Target, an acyl carrier protein from Pectobacteriaceae: MDMHNTNIIDIIHDVTGLKVDNIDAELSVVGVDSVGLLDVIFKIEEDMGIEFSADELSIENFFSVRKICQVVTFAKERNNN

Starting binder, a nanobody (VHH): QVQLQESGGGLVQAGGSLRLSCAASGSILSFAQAGWYRQAPGKEREFVAAIDLLGITEYADSVKGRFTISRDNAKNTVYLQMNSLKPEDTAVYYCAVREKRPGGTIYWGQGTQVTVSS

The site is mostly helical, comprising target V35, L37, L38, D39, I41, F42, E45, E46, A54, I59 and F62, along with loop residues F52, S53, L57 and S58. It mixes hydrophobic side chains with a few acidic ones.

All structures and outcomes here are computed, with each predicted complex judged at its interface, and none is measured. Numbering runs sequentially along each chain and follows no antibody scheme. Substitutions are always in the binder and are made on the template, the best design so far. The first template is the starting nanobody, which the prediction cannot place reliably on the target.

## Design 1: D52G

Problem: What happens when D52G removes an acidic side chain from CDR2?

Solution: The design is inferior by the score. Neither version has a dependable pose, so contacts cannot explain why. Removing this charge by way of glycine does not help.

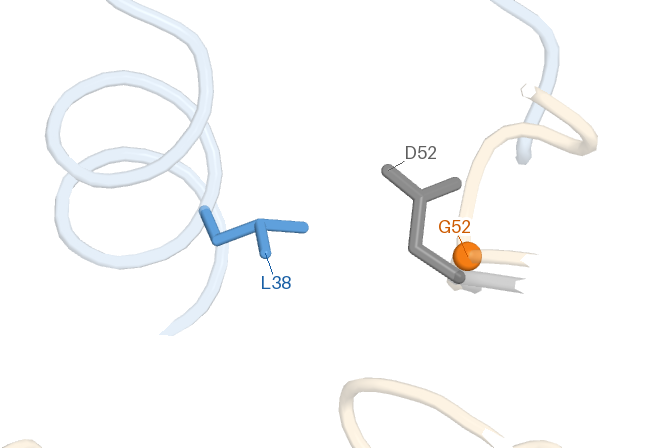
D52G near target L38, with the old side chain in gray, the new one in orange and target residues in blue. Only one of the repeated predictions is pictured each time, with dashes for its possible hydrogen bonds; the text follows the consensus of the predictions, so the two can differ.

## Design 2: L54Y, K100W, R101W

Problem: How do three aromatic rings fare, with L54Y in CDR2 and K100W and R101W in CDR3?

Solution: The modelled interaction gets weaker, and the pose stays uncertain. Losing two positive charges may be unfavorable near an acidic site, but the three effects cannot be separated.

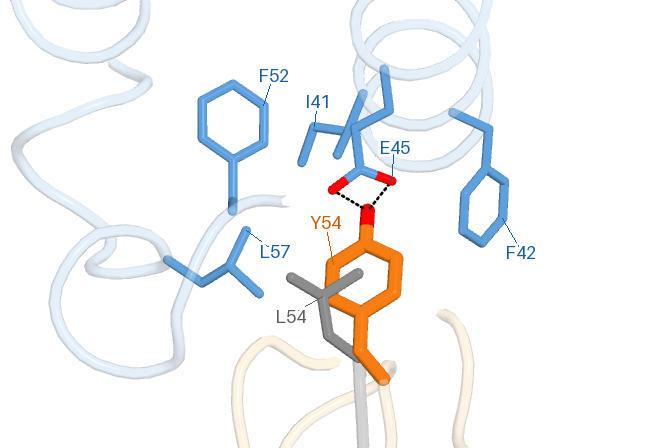
L54Y with target I41, F42, E45, F52 and L57, the old binder overlaid on the new pose.

## Design 3: L54V

Problem: What does L54V, a shorter hydrophobic side chain in CDR2, do?

Solution: It is predicted to weaken binding. Valine has less reach than leucine, though without a settled pose no particular contact can be blamed.

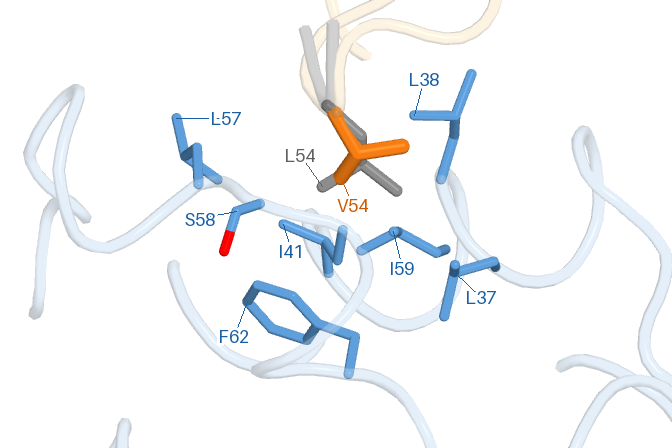
L54V with target L37, L38, I41, L57, S58, I59 and F62.

## Design 4: L53F

Problem: What comes of enlarging the neighboring CDR2 leucine with L53F?

Solution: This design is also inferior by the score. The added hydrophobic bulk brings no reliable placement, and the starting nanobody remains the template.

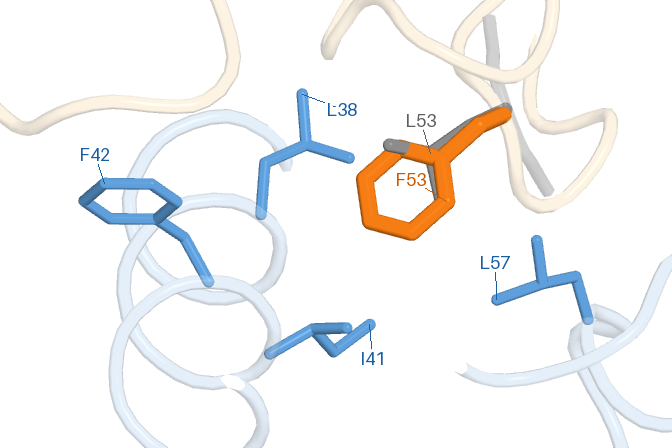
L53F with target L38, I41, F42 and L57.

## Design 5: A32R, D52N

Problem: A32R adds a positive charge to CDR1, and D52N removes a negative one from CDR2. How does the pair fare?

Solution: The modelled interaction gets much stronger, and a well-defined pose appears. Binder R32 forms a salt bridge with target D39, donates a hydrogen bond to the backbone of target V35 and lies against target L38. Binder N52 also rests on that leucine.

Arginine plausibly suits this spot because its hydrocarbon stem can cover a leucine while its charged tip reaches an aspartate. This design alone cannot divide the credit. Both substitutions enter the template.

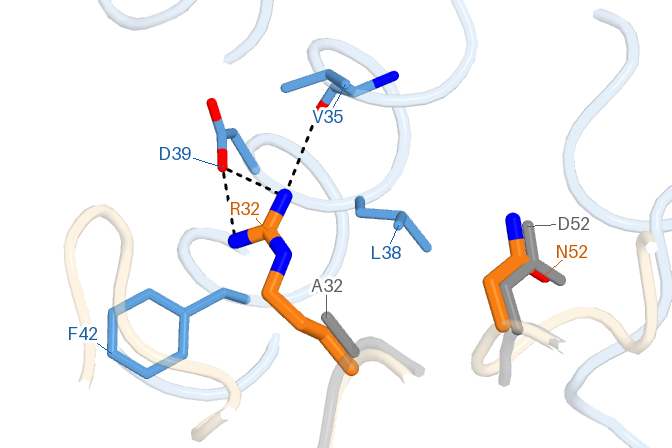
A32R and D52N with target V35, L38, D39 and F42.

## Design 6: L53H

Problem: What is the effect of L53H, which puts a polar ring in CDR2?

Solution: It is predicted to weaken binding greatly. In the template, binder L53 sits against target L57, and with histidine the pose becomes uncertain. Since phenylalanine also lost ground here, leucine's flexible, aliphatic shape may fit better than a flat ring.

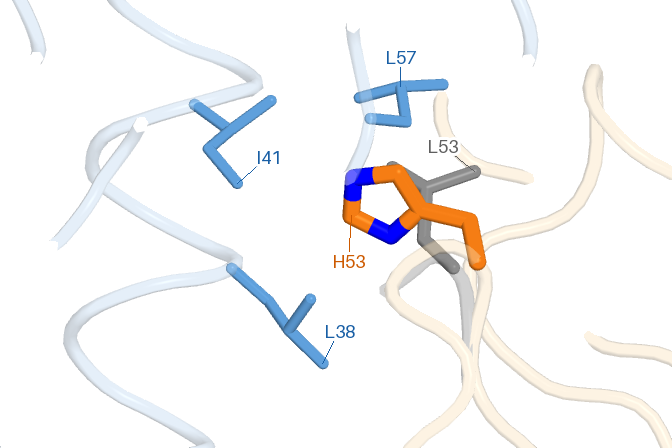
L53H with target L38, I41 and L57, the variant overlaid on the earlier pose.

## Design 7: L54N, I56L, P102A

Problem: How does the template respond to L54N and I56L in CDR2, together with P102A in CDR3?

Solution: The design is far inferior by the score and has no dependable pose. In the template, binder L54 nestles among target L37, I41, L57, S58 and F62. Binder I56 meets target I59, and binder P102 lies on target D39 and F42. A polar amide in L54's largely hydrophobic surroundings is a likely cost, although any of the three could contribute.

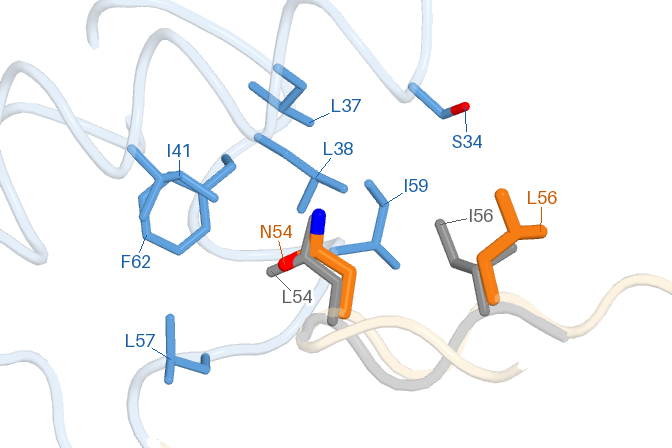
L54N and I56L with target L37, L38, I41, L57, I59 and F62, the variant overlaid on the earlier pose.

## Design 8: N52I, R101V

Problem: What follows from two branched hydrophobic residues, N52I in CDR2 and R101V in CDR3?

Solution: The modelled interaction gets much weaker. Binder N52 and R101 rest on target L38 and F42 respectively, but the variant cannot be placed reliably. Hydrophobic partners do not guarantee that hydrophobic replacements fit. Valine, for instance, may be too short to cover the ring as arginine does.

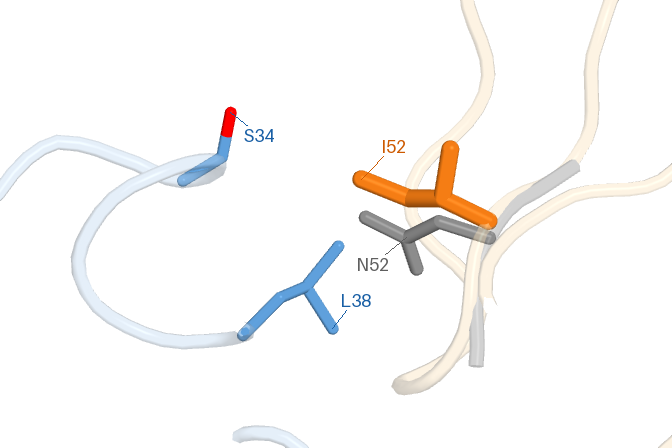
N52I with target S34 and L38.

## Design 9: I28L

Problem: What does I28L do by moving a methyl branch in CDR1?

Solution: It is predicted to strengthen binding, and it joins the template. Neither residue keeps steady contact with the target, and binder R32 even loses its hydrogen bond to the target V35 backbone. The contacts do not explain the gain, which might come from a change in loop shape.

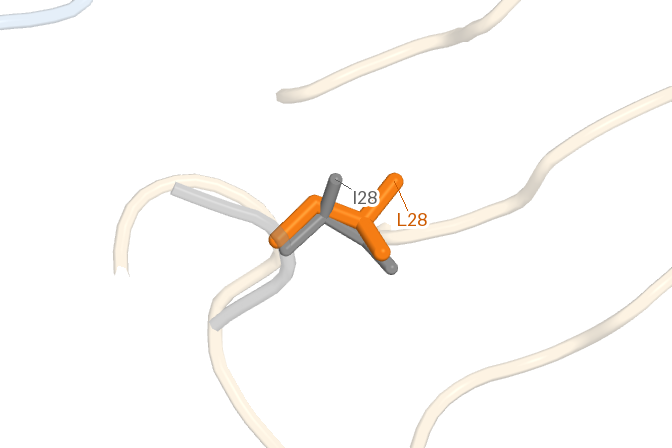
I28L, with no target residue close enough to draw.

## Design 10: L29I, R32A

Problem: How do L29I and R32A, both in CDR1, fare together?

Solution: They are predicted to weaken binding sharply, and the pose is no longer clear. In the template, binder L29 touches target A54, while binder R32 covers target L38 and pairs with target D39. Alanine cannot make that salt bridge, a likely cost, but L29I may matter too.

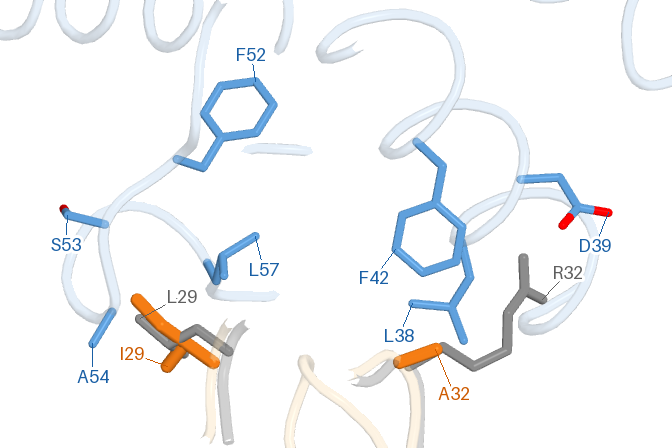
L29I and R32A with target L38, D39, F42, F52, S53, A54 and L57.

## Design 11: R98E

Problem: What happens when R98E reverses a charge in CDR3?

Solution: The design is about level by the score. Neither side chain engages the target consistently, which suggests that a charge's location matters more than the binder's total charge. The template keeps R98.

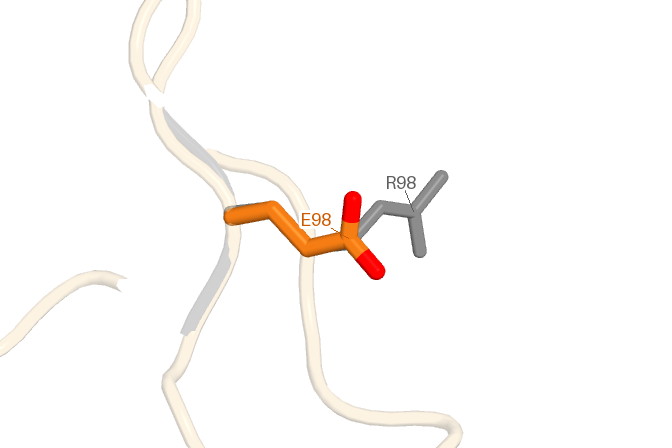
R98E, with no target residue close enough to draw.

## Design 12: R32N, L53F, K100N

Problem: What results from one substitution per loop, R32N in CDR1, L53F in CDR2 and K100N in CDR3?

Solution: The modelled interaction gets far weaker, with no trustworthy pose. In the template, binder K100 lies along target F42 and forms a salt bridge with target E45. Short, neutral asparagines can replace neither this charge pair nor that of binder R32 with target D39. The leucine that meets target L57 changes too, so no single cause is established.

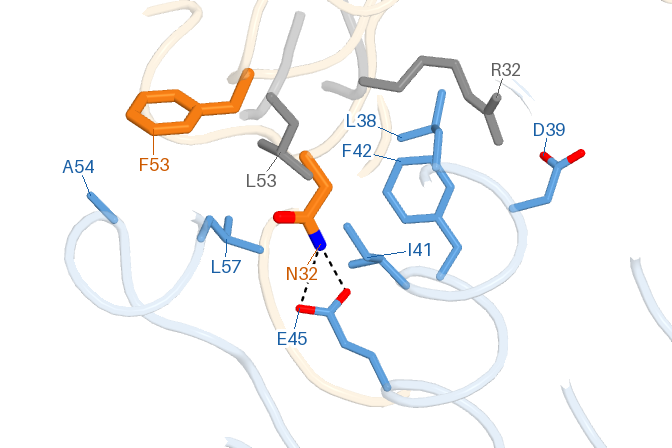
L53F and R32N with target L38, D39, I41, F42, E45, A54 and L57.

## Design 13: Q33E, R98E

Problem: How does R98E in CDR3 fare when Q33E adds another acid in CDR1?

Solution: The modelled interaction is essentially unchanged. Neither position has a lasting target contact before or after, which probably explains why the acids are tolerated. Binder I56 picks up a contact with target I59, but the template stays as it is.

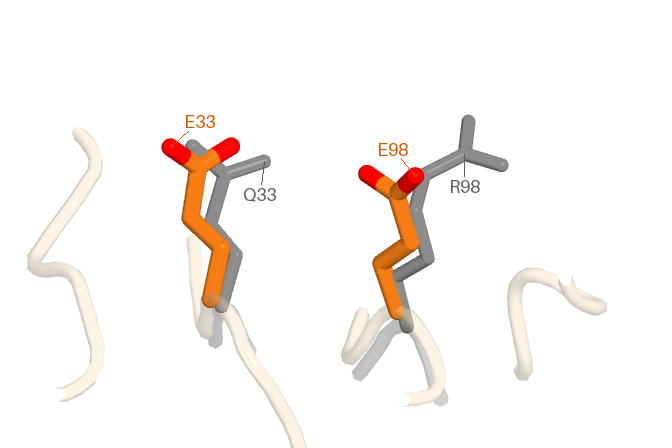
Q33E and R98E, with no target residue close enough to draw.

## Design 14: S30R, Q33E, A34E

Problem: What do three new charges in CDR1, from S30R, Q33E and A34E, do?

Solution: The design is superior by the score, and all three enter the template. None of these positions holds a steady target contact in either version. Binder I56 gains contact with target I59, but it also does so in design 13 without benefit. The effect may be indirect, and no one substitution can take the credit.

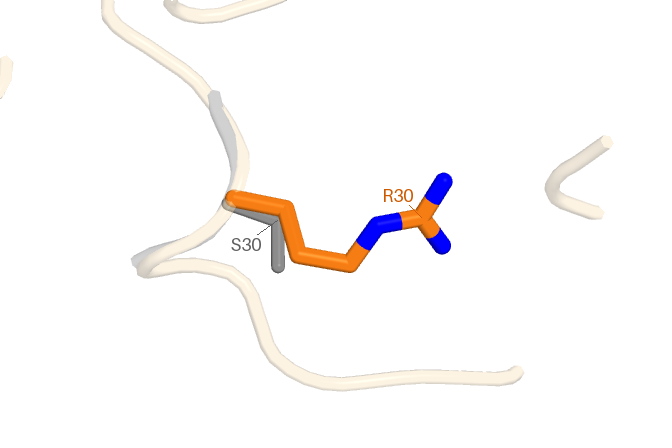
S30R, with no target residue close enough to draw.

## Design 15: L54P, K100R

Problem: What is the outcome of L54P in CDR2 combined with K100R in CDR3?

Solution: The pair is predicted to weaken binding greatly, leaving the pose unresolved. Proline restricts the backbone and lacks the reach of binder L54 into the patch around target L37, I41 and F62. Arginine retains the charge that binder K100 offers target E45, so L54P is the likelier cause, though it is not tested alone.

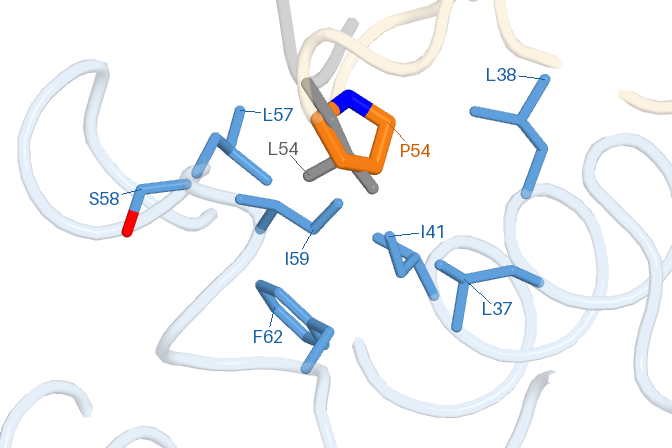
L54P with target L37, L38, I41, L57, S58, I59 and F62.

## Design 16: R32Y, N52I, L54N

Problem: How does R32Y in CDR1 fare alongside N52I and L54N in CDR2?

Solution: The design is far inferior by the score and cannot be placed with confidence. Tyrosine lacks the charge to pair with target D39, and asparagine is a poor chemical match for the hydrophobic patch under binder L54. Binder N52 only grazes target L38 in this template, so the other two losses may matter more.

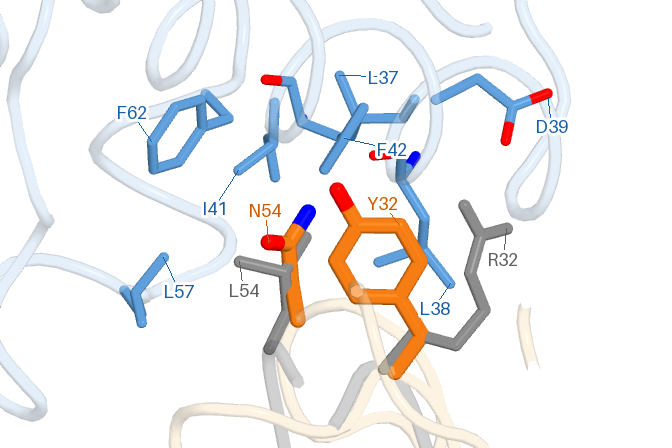
L54N and R32Y with target L37, L38, D39, I41, F42, L57 and F62, the variant overlaid on the earlier pose.

## Design 17: I56V, R101P

Problem: What happens with I56V in CDR2 and R101P in CDR3?

Solution: The modelled interaction gets much weaker, although a pose persists. The shorter binder V56 only brushes target I59. Binder P101 still meets target F42, but its neighbor P102 loses both target D39 and F42.

Elsewhere, binder R32 shifts its packing from target L38 to F42, binder L53 gains target F42, and binder L54 gains target L38. Consecutive prolines may reshape CDR3 and disturb the fit, in a way the new contacts do not offset.

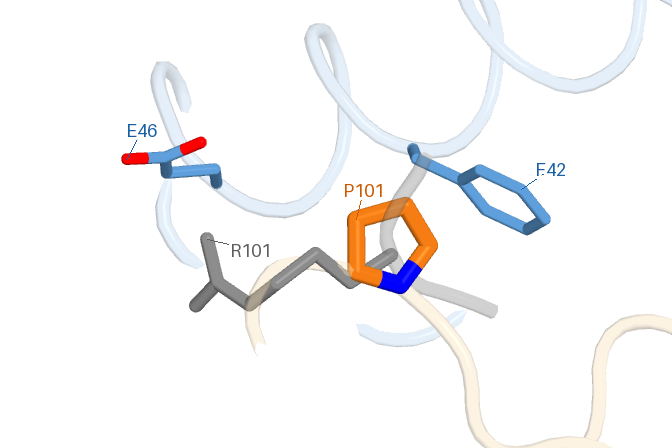
R101P with target F42 and E46.

## Design 18: R32A, N52D

Problem: What comes of restoring two starting residues, with R32A in CDR1 and N52D in CDR2?

Solution: This is predicted to weaken binding substantially. Binder A32 touches target F42, but arginine's salt bridge to target D39 and its packing on target L38 are gone. Binder D52 sits against target L38 more fully than asparagine does, yet placing a charge beside a leucine may carry its own cost.

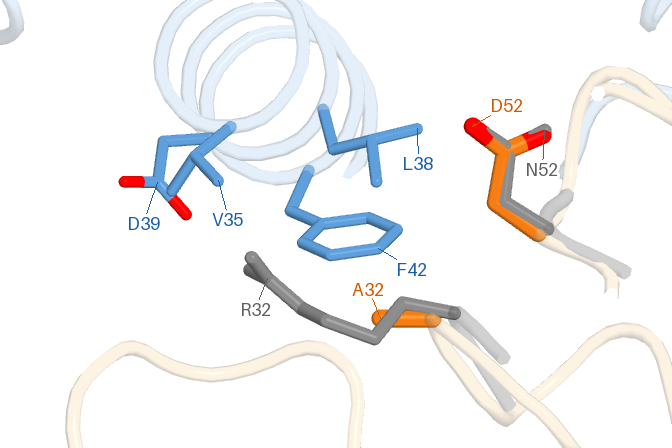
R32A and N52D with target V35, L38, D39 and F42.

## Design 19: R32A

Problem: What does R32A in CDR1 do alone?

Solution: The design is far inferior by the score. Alanine again trades target L38 and D39 for a contact with target F42. Binder L29 also loses target S53, and binder I56 loses target I59. This isolates R32 as a major contributor and suggests that it helps hold other contacts in place. The template keeps it.

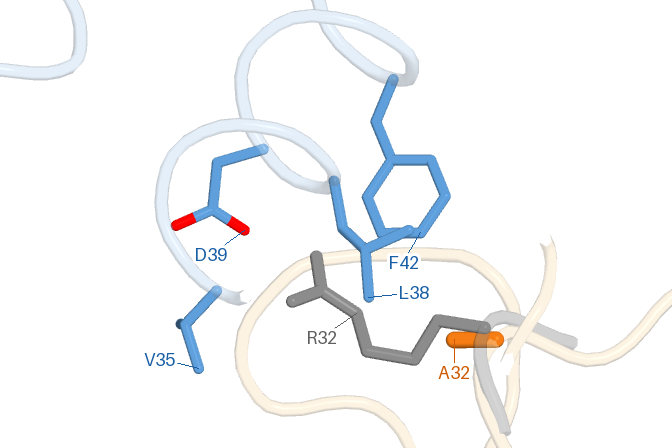
R32A with target V35, L38, D39 and F42.

## What the target wants

The best overall is design 14, which carries I28L, S30R, A32R, Q33E, A34E and D52N. It is far superior to the start by the score, and its interface is predicted with confidence.

Final sequence: QVQLQESGGGLVQAGGSLRLSCAASGSLLRFREEGWYRQAPGKEREFVAAINLLGITEYADSVKGRFTISRDNAKNTVYLQMNSLKPEDTAVYYCAVREKRPGGTIYWGQGTQVTVSS

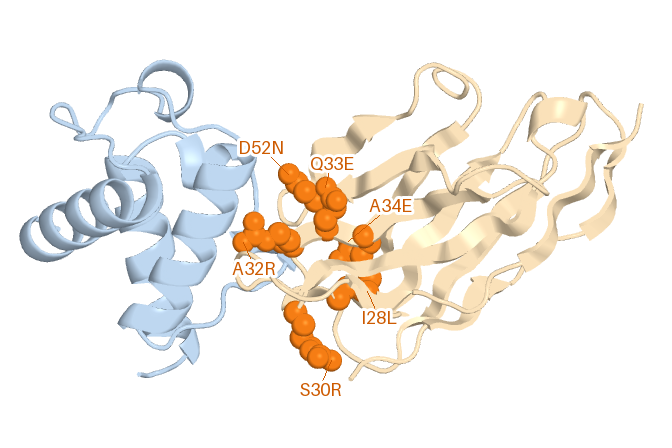
The whole final complex, with the target in pale blue, the binder in pale orange and side chains that differ from the start as orange spheres.

The predictions favor a hydrophobic center flanked by positive charges that meet the target's acids. The clearest preference is for arginine at binder position 32, covering target L38 and pairing with target D39. Binder K100 supplies a second salt bridge, to target E45, though it is never changed alone.

In CDR2, the predictions favor leucine at 54 for the patch of target L37, I41, L57, S58 and F62, and leucine at 53 against target L57. Binder I56 covers target I59, and the small, neutral N52 is retained. In CDR3, R101 and P102 lie on target F42, with P102 also touching target D39. Binder L29 meets target S53 and A54, and framework N73 also touches that alanine. The evidence for keeping binder 29, 56, 101 and 102 comes only from combined substitutions.

The predictions disfavor short or uncharged residues at binder 32, aromatic rings at 53, and every replacement tried at 54, mostly in combinations. Acids at binder 33 and 98 appear tolerated. CDR1 positions without steady target contact can still improve predicted binding, for reasons the contacts leave open.